# Side-chain chemistry at a loop-rich site on a nucleotidyltransferase domain

A site built largely from loops asks a binder to cover exposed aromatic and proline rings while also satisfying backbone groups and charges that would otherwise be solvated by water. That was the problem posed by this polymerase beta nucleotidyltransferase domain-containing protein from Candidatus Uhrbacteria, here paired with an 87-residue helical minibinder. All structures and binding outcomes below were predicted by computer, and none was measured.

Target sequence: MIQQQYCEQIQDYVRRRFSLKETKAFVYGSSLRKDRFYDIDIGLTGAVNPTALARLREDFEEGNFPYKVDVVDFTSVDPTFKERIMSDAVLWLE

Starting binder sequence: MTKAELFERLERLAESGEPADERTRRKLERELERVAEANAARPDPSPYEQVAIEEGYDYLSYLQPPYAPREPARDLRRAIRKYRRAA

Computed backbone of the complex, before any changes:
């Protein structure tokens, strides 16, 4: 399961590109279930500007964050996919 | 081979884009397994090393003639760079 220090780092990355009053982030997927993982799925809700999203993805790729990060705009995904993910446990970053 | 030699070899393959024969791929996969087991046995396994190992496996899974996988190669090179920077 993802450690708290990486959750805090992810939130720092998100804060650089998004207002946390308007945009909420959560972790979903296998990093919440497995003891060993190499990628982390991040969902964004609220106000998700496409330019800011592209910059956030670049920040994760170019920075010192160790894991592979997949950032998804949940305001524009297929509703069936959104329902499936949100019906499982997700970890809201605060 | 050493862990450093393994990542150097993988990096060179990813940079060239040339396919590797099955014998070479199997050898590199066995070396990745050895390095992965050693990292996992540590009390504080390195996530940088873990990601580089997994990207290595992923890259090798696509490395078959006639295909030269560009995106997996870029991901592997980035993971190795982050690993070295953190070392």
């Amino acid at each position: 399961m993802i450690q708290q220090q990486y959750c805090e780092q992810i939130q720092d990355y998100v804060r650089r590109r998004f207002s946390l009053k308007e945009t909420k982030a959560f972790v979903y997927g296998s990093s919440l279930r497995k003891d060993r993982f190499y990628d982390i799925d991040i969902g964004l809700t609220g106000a998700v500007n496409p330019t800011a999203l592209a910059r956030l993805r670049e920040d994760f790729e170019e920075g010192n964050f160790p894991y592979k990060v997949d950032v998804v705009d949940f305001t524009s995904v297929d509703p069936t996919f959104k329902e499936r993910i949100m019906s499982d446990a997700v970890l809201w970053l605060e | 081979m050493t862990k450093a030699e393994l990542f150097e070899r993988l990096e060179r393959l990813a940079e060239s884009g040339e396919p590797a024969d099955e014998r070479t791929r199997r050898k590199l996969e066995r070396e990745l397994e050895r390095v992965a087991e050693a990292n996992a046995a540590r009390p504080d396994p390195s996530p940088y090393e873990q990601v580089a190992i997994e990207e290595g496996y992923d890259y090798l899974s696509y490395l078959q003639p006639p295909y030269a996988p560009r995106e997996p190669a870029r991901d592997l090179r980035r993971a190795i760079r982050k690993y070295r920077r953190a070392a």

The site included the target's R36–Y38 and G63–Y67 loop segments, its helical residues F60–E62, and K68 on a strand. The binder met it with helices 3 and 4. Each step made one or more substitutions in the current lead, initially the starting design, and was compared with that lead.

## Contacts along helices 3 and 4

Step 1 was E54I + R78H. Binder E54, in helix 3, had rested against target Y38, while binder R78, in helix 4, had formed a salt bridge with target E61. Predicted affinity decreased, and the starting design was retained. The variant could not be placed reliably on the target. A short, mostly neutral histidine would be a poor stand-in for arginine in an ion pair, but the two substitutions could not be judged separately.

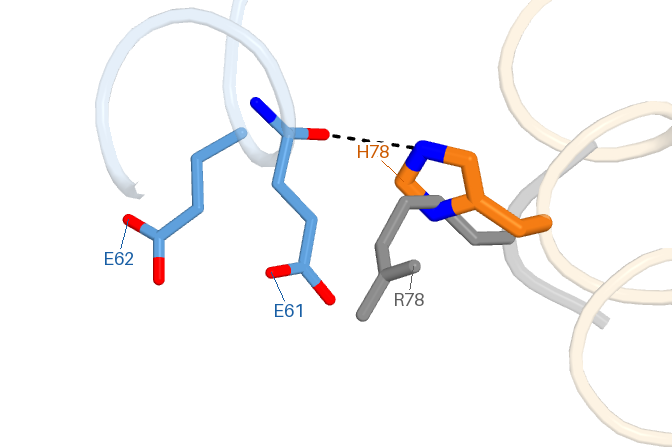
R78H near target E61 and E62, with the old side chain in gray, the new one in orange and target residues in blue. Each close-up shows one of several predicted models, with close polar atoms joined by dashes; the text counts only contacts that most of the models share.

Step 2 combined Y48M + K82M + R85L. Binder Y48, in helix 3, had lain against target P66 and hydrogen-bonded to the backbone of target N64. In helix 4, K82 had hydrogen-bonded to the target backbone at F60, E61, G63 and F65, and R85 to target G63 and N64. The variant was expected to be a much weaker binder and was dropped. Its binding mode was uncertain. Methionine and leucine side chains cannot donate hydrogen bonds, so the collective loss of this polar network was a plausible cause.

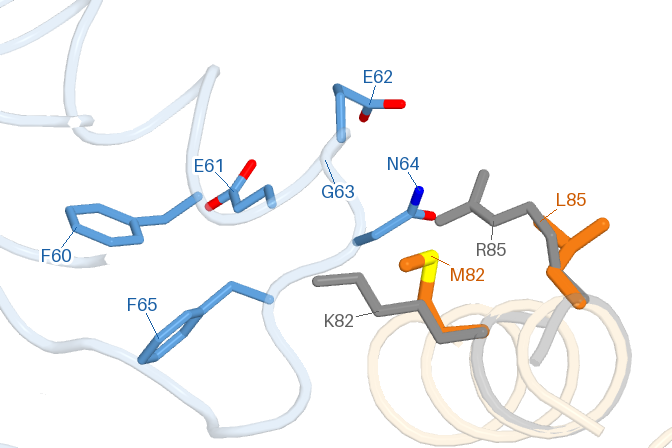
K82M + R85L beside target F60–F65, with the variant laid onto the earlier design's pose.

In step 3, V51L lengthened a helix 3 side chain that had sat against target Y38 and Y67. This was expected to reduce affinity, and valine stayed. The leucine touched target P66 instead of the tyrosines, and binder Q50 lost its hydrogen bond to the backbone of target F37. New salt bridges from binder R78 and R81 to target E62 apparently did not compensate for a poorer fit at the aromatic rings.

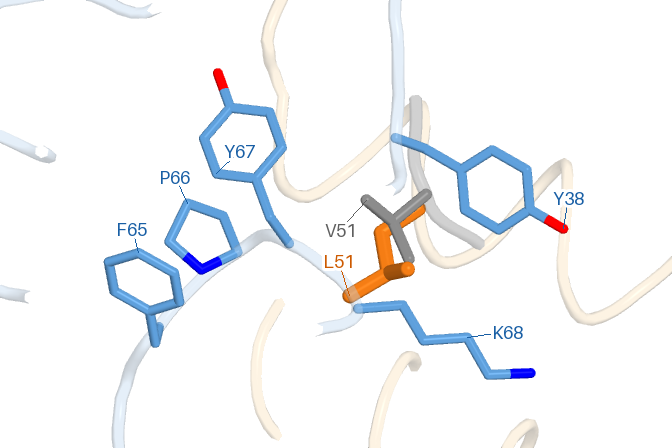
V51L among target Y38, F65, P66, Y67 and K68.

## Helix 3 and the target's ring side chains

Step 4 introduced E54M + E55V, replacing the binder glutamates that had touched target Y38 and paired with target K68, respectively. Predicted affinity increased, and the variant became the current lead. M54 spread across target R36, F37 and Y38, while V55 also met Y38. Binder D58 gained a hydrogen bond to that tyrosine, and binder R74 a salt bridge to target E61. Nonpolar cover for the aromatic loop seemed to outweigh the lost ion pair, although neither substitution was tested alone.

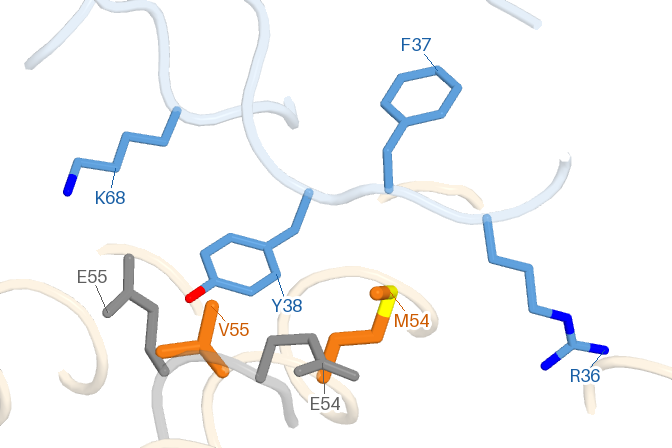
E54M + E55V with target R36, F37, Y38 and K68.

Step 5 made the single substitution P47V in helix 3, where the lead's proline had contacted target Y6 and P66. The result was expected to be a stronger binder and was carried forward. Valine kept those contacts and also reached target Y67. Binder Y48 settled against target N64, while binder V51 lost touch with target Y38. The branched side chain probably filled this nonpolar patch more fully than the proline ring had.

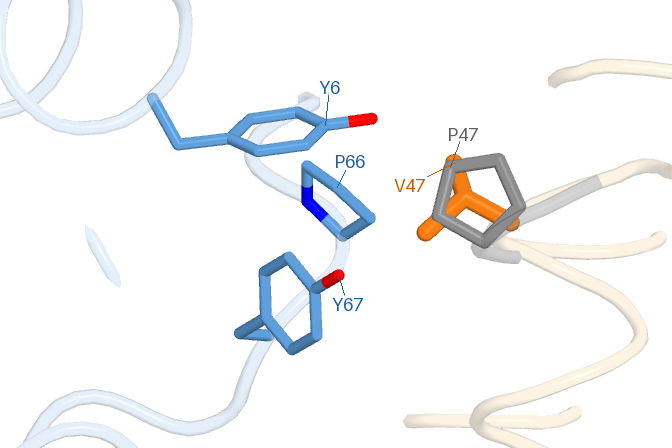
P47V next to target Y6, P66 and Y67.

Q50Y + V51I followed in step 6. In the current lead, binder Q50 had no persistent partner and V51 lay against target Y67. Predicted affinity was essentially unchanged, so the lead stood. Y50 hydrogen-bonded to the backbone of target F37, and I51 touched target Y38, P66 and Y67. However, binder V47 and Y48 lost nonpolar contact with target Y6 and N64, respectively, so gains and losses may have cancelled.

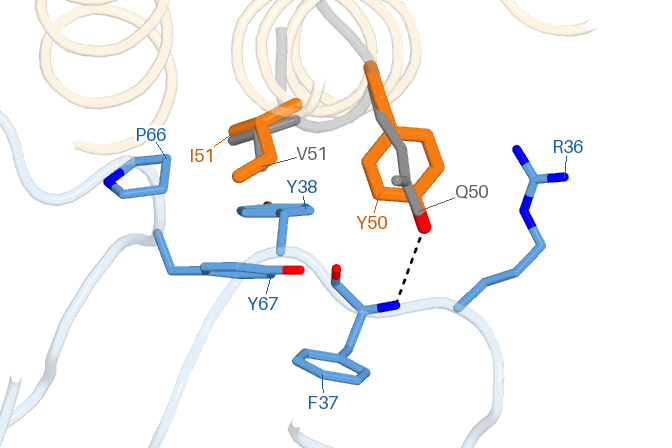
Q50Y + V51I with target R36, F37, Y38, P66 and Y67.

## The surroundings of target Y38 and K68

Step 7 examined D58E, at a helix 3 aspartate that had both leaned on target Y38 and hydrogen-bonded to it. Little effect on affinity was expected, and the substitution was not adopted. Glutamate stayed against the ring without the hydrogen bond, suggesting that this bond contributed little.

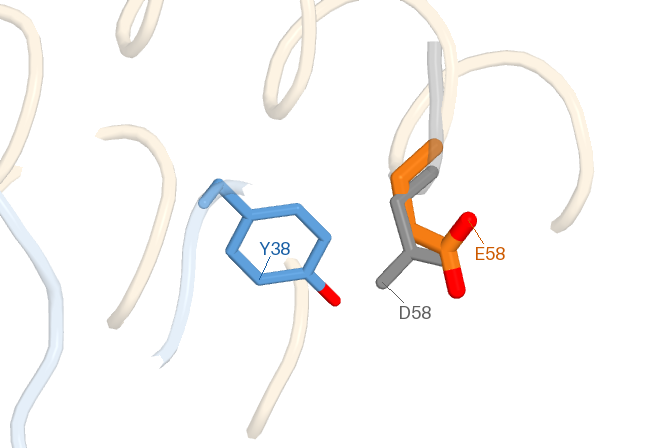
D58E beside target Y38.

In step 8, E71P replaced a helix 4 glutamate that had formed a salt bridge with target K68. The variant was expected to bind about as well as the lead, which was kept. Proline only grazed target Y38. The lost ion pair appeared dispensable, perhaps because binder D75 also lay near the target lysine.

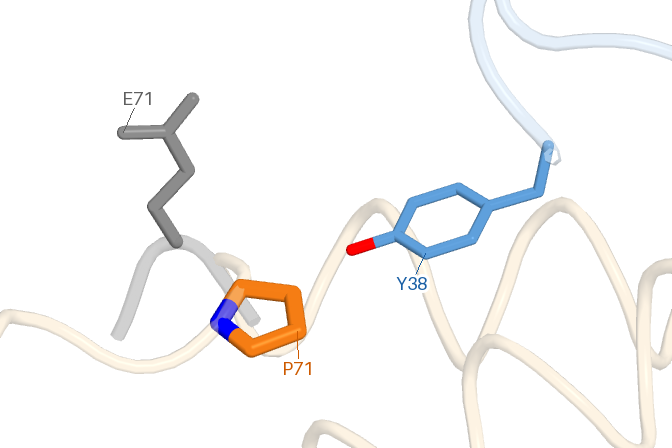
E71P near target Y38, with the old binder laid onto the new pose.

## The central loop and its neighbours

Step 9 paired Y48D + R81D. Binder Y48 had covered target N64 and P66 and hydrogen-bonded to the N64 backbone, whereas R81, in helix 4, had only brushed target E61 and E62. Predicted affinity fell sharply, and the pair was discarded. No dependable complex emerged. Losing the aromatic ring and placing an acid near the target's glutamates could each have contributed.

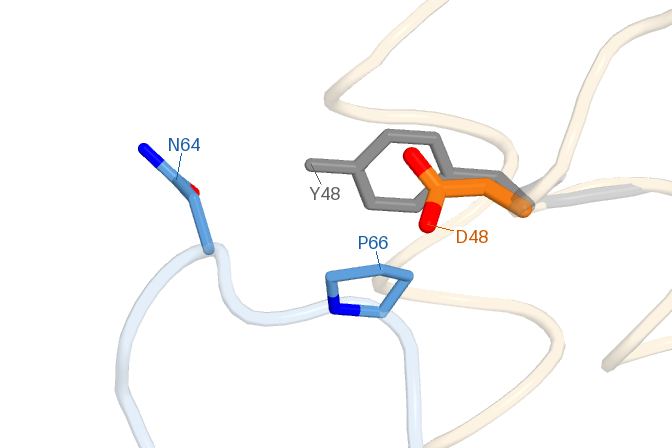
Y48D by target N64 and P66, with the variant laid onto the earlier design's pose.

Step 10 comprised K3A + V51E + A79R. Binder K3 in helix 1 and A79 in helix 4 had made no lasting target contacts, while V51 had rested on target Y67. Together these were expected to reduce affinity greatly, leaving the lead in place. The variant's position on the target was unresolved. A carboxylate at the nonpolar position 51 was the likeliest liability, though this step did not isolate it.

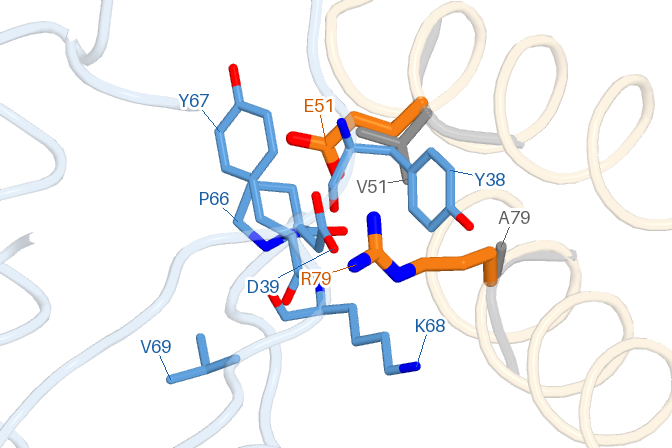
V51E + A79R near target Y38, D39 and P66–V69, with the variant laid onto the earlier design's pose.

Step 11 tested V51A + D58K, altering the binder's contacts with target Y67 and Y38, respectively. A much weaker binder was predicted, and neither substitution was kept. Again, no arrangement could be trusted. Alanine may have left a gap against the tyrosine, or lysine may have been unwelcome on a face of the target that also carried R36 and K68.

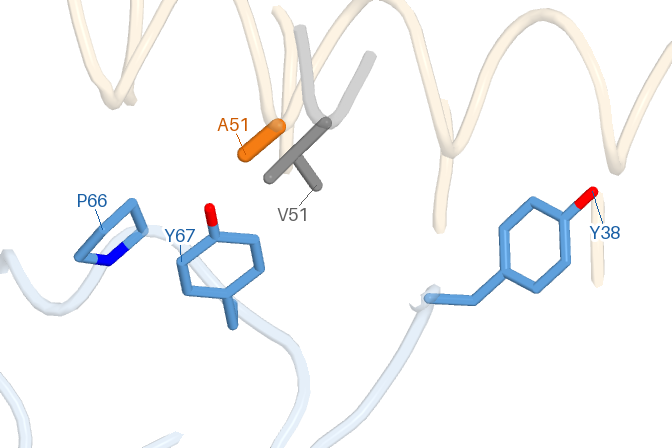
V51A with target Y38, P66 and Y67.

## The target's E61–P66 stretch

In step 12, R78Y replaced the binder arginine that had lain along target E61 and formed a salt bridge with it, despite the like charge of target K68 nearby. Predicted affinity decreased steeply, so arginine was retained. Tyrosine still touched E61 but could not pair with its charge, and binder K82 lost its hydrogen bond to the backbone of target G63. A new salt bridge between binder R81 and target E62 did not make up the difference. Position 78 appeared to need positive charge as well as bulk.

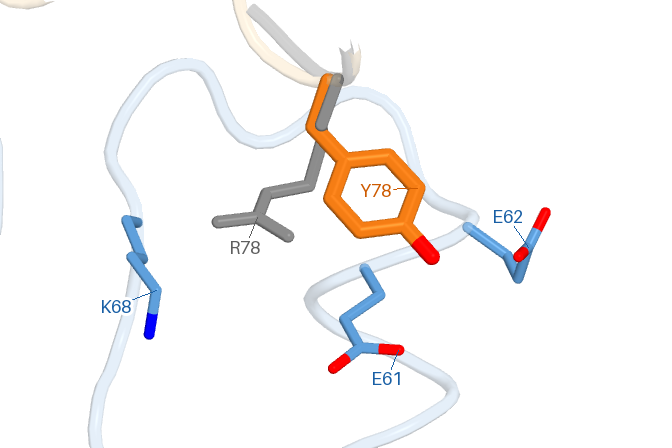
R78Y near target E61, E62 and K68.

Step 13 joined E71R + K82R. Binder E71 had paired with target K68, and K82 had hydrogen-bonded to the target backbone at F60, G63 and F65. The variant was expected to be a weaker binder and was set aside. R71 put a positive charge near K68. R82 kept the lysine's hydrogen bonds and added one to the backbone of target Y67, but binder R85 lost its bonds to the target's E62 and G63 backbone. Since removing the E71 charge had been tolerated, repulsion at position 71 or crowding by the larger R82 seemed more likely causes.

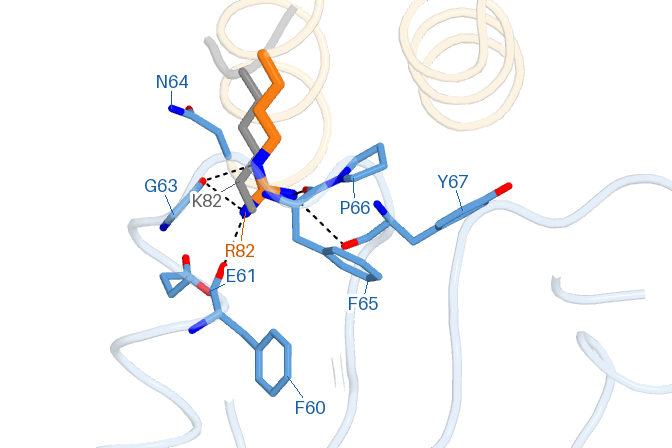
K82R among target F60, E61 and G63–Y67.

Step 14 was Y48A, which removed the binder ring lying over target N64 and P66 along with its hydrogen bond to the N64 backbone. This was expected to reduce affinity markedly, and the lead was unchanged. Alanine scarcely reached P66, although binder V51 regained contact with target Y38. This single substitution pointed to Y48 as an anchor, without separating the roles of its ring and its hydrogen bond.

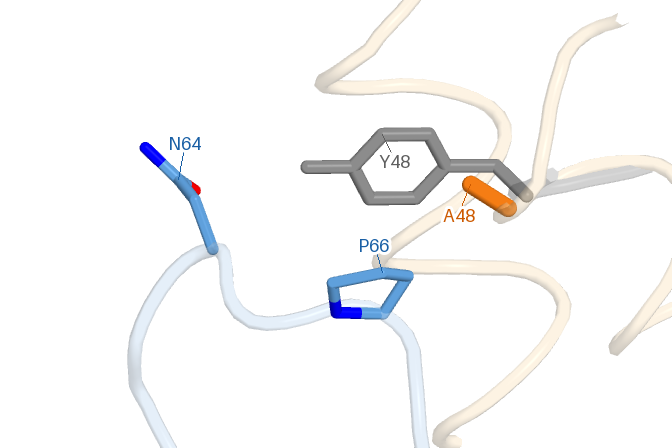
Y48A beside target N64 and P66.

## The binder surface around target Y38

Step 15 combined Y57F + D58E + R70E. Binder Y57 in helix 3 and R70 in helix 4 had lacked stable target contacts, while D58 had touched and hydrogen-bonded to target Y38. The combination was expected to enhance affinity and became the current lead. F57 and E70 made no persistent contacts either, and E58 only skimmed Y38, so the contacts did not explain the gain. D58E alone had been neutral, which suggested a role for the other substitutions or for the combination.

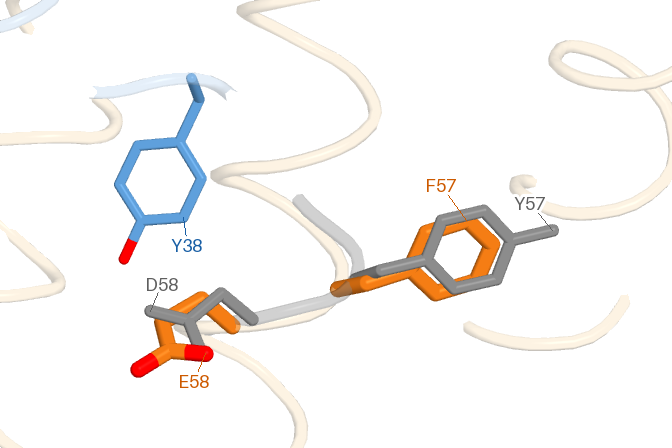
Y57F + D58E near target Y38.

Step 16 applied V51E alone, to a valine that in this lead contacted target Y38 and Y67. Predicted affinity decreased greatly, and valine was kept. The variant had no well-defined placement. Burying a carboxylate against the tyrosine rings probably carried a heavy desolvation cost, which may also have accounted for step 10.

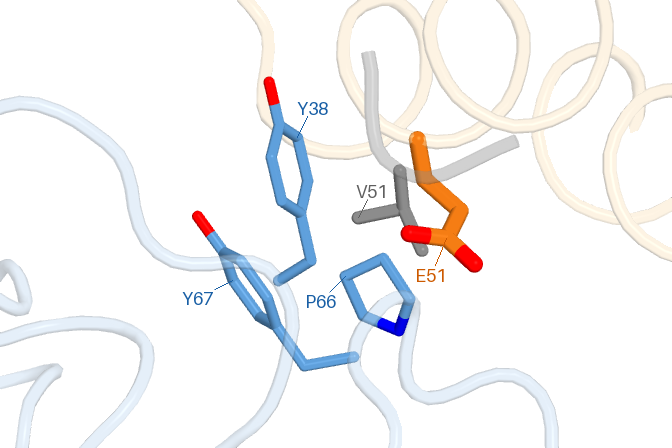
V51E with target Y38, P66 and Y67.

## The assembled interface

The best design was the lead from step 15, carrying P47V + E54M + E55V + Y57F + D58E + R70E. It was expected to be a much stronger binder than the starting design, and its interface was modelled with confidence.

Final binder sequence: MTKAELFERLERLAESGEPADERTRRKLERELERVAEANAARPDPSVYEQVAIMVGFEYLSYLQPPYAPEEPARDLRRAIRKYRRAA

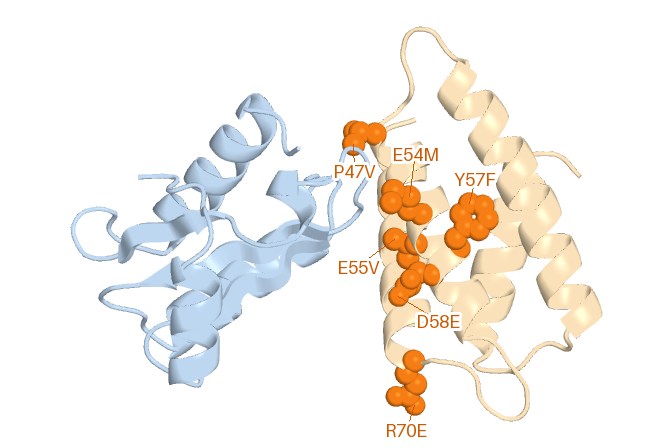
The whole final complex, with the target in pale blue, the binder in pale orange and side chains that differ from the start as orange spheres.

On binder helix 3, the predictions favored nonpolar cover for the target's rings: V47 against target Y6, P66 and Y67, M54 across target R36–Y38, and V55 beside target Y38. They favored tyrosine at binder position 48, over target P66 and hydrogen-bonded to the target's N64 backbone. Position 51 suited a β-branched hydrophobic residue, either valine or, alongside Q50Y, isoleucine.

On helix 4, they favored long, positively charged side chains, most clearly R78 opposite target E61. Binder K82 and R85 supplied hydrogen bonds along the target's F60–F65 backbone, though both were changed only in combinations. Binder D75 and E71 paired with target K68, with the E71 charge appearing optional.

The predictions argued against glutamate or leucine at binder position 51, truncation of Y48, and an uncharged ring in place of R78. Less directly, they disfavored stripping hydrogen-bond donors from helix 4 or adding positive charge near target K68.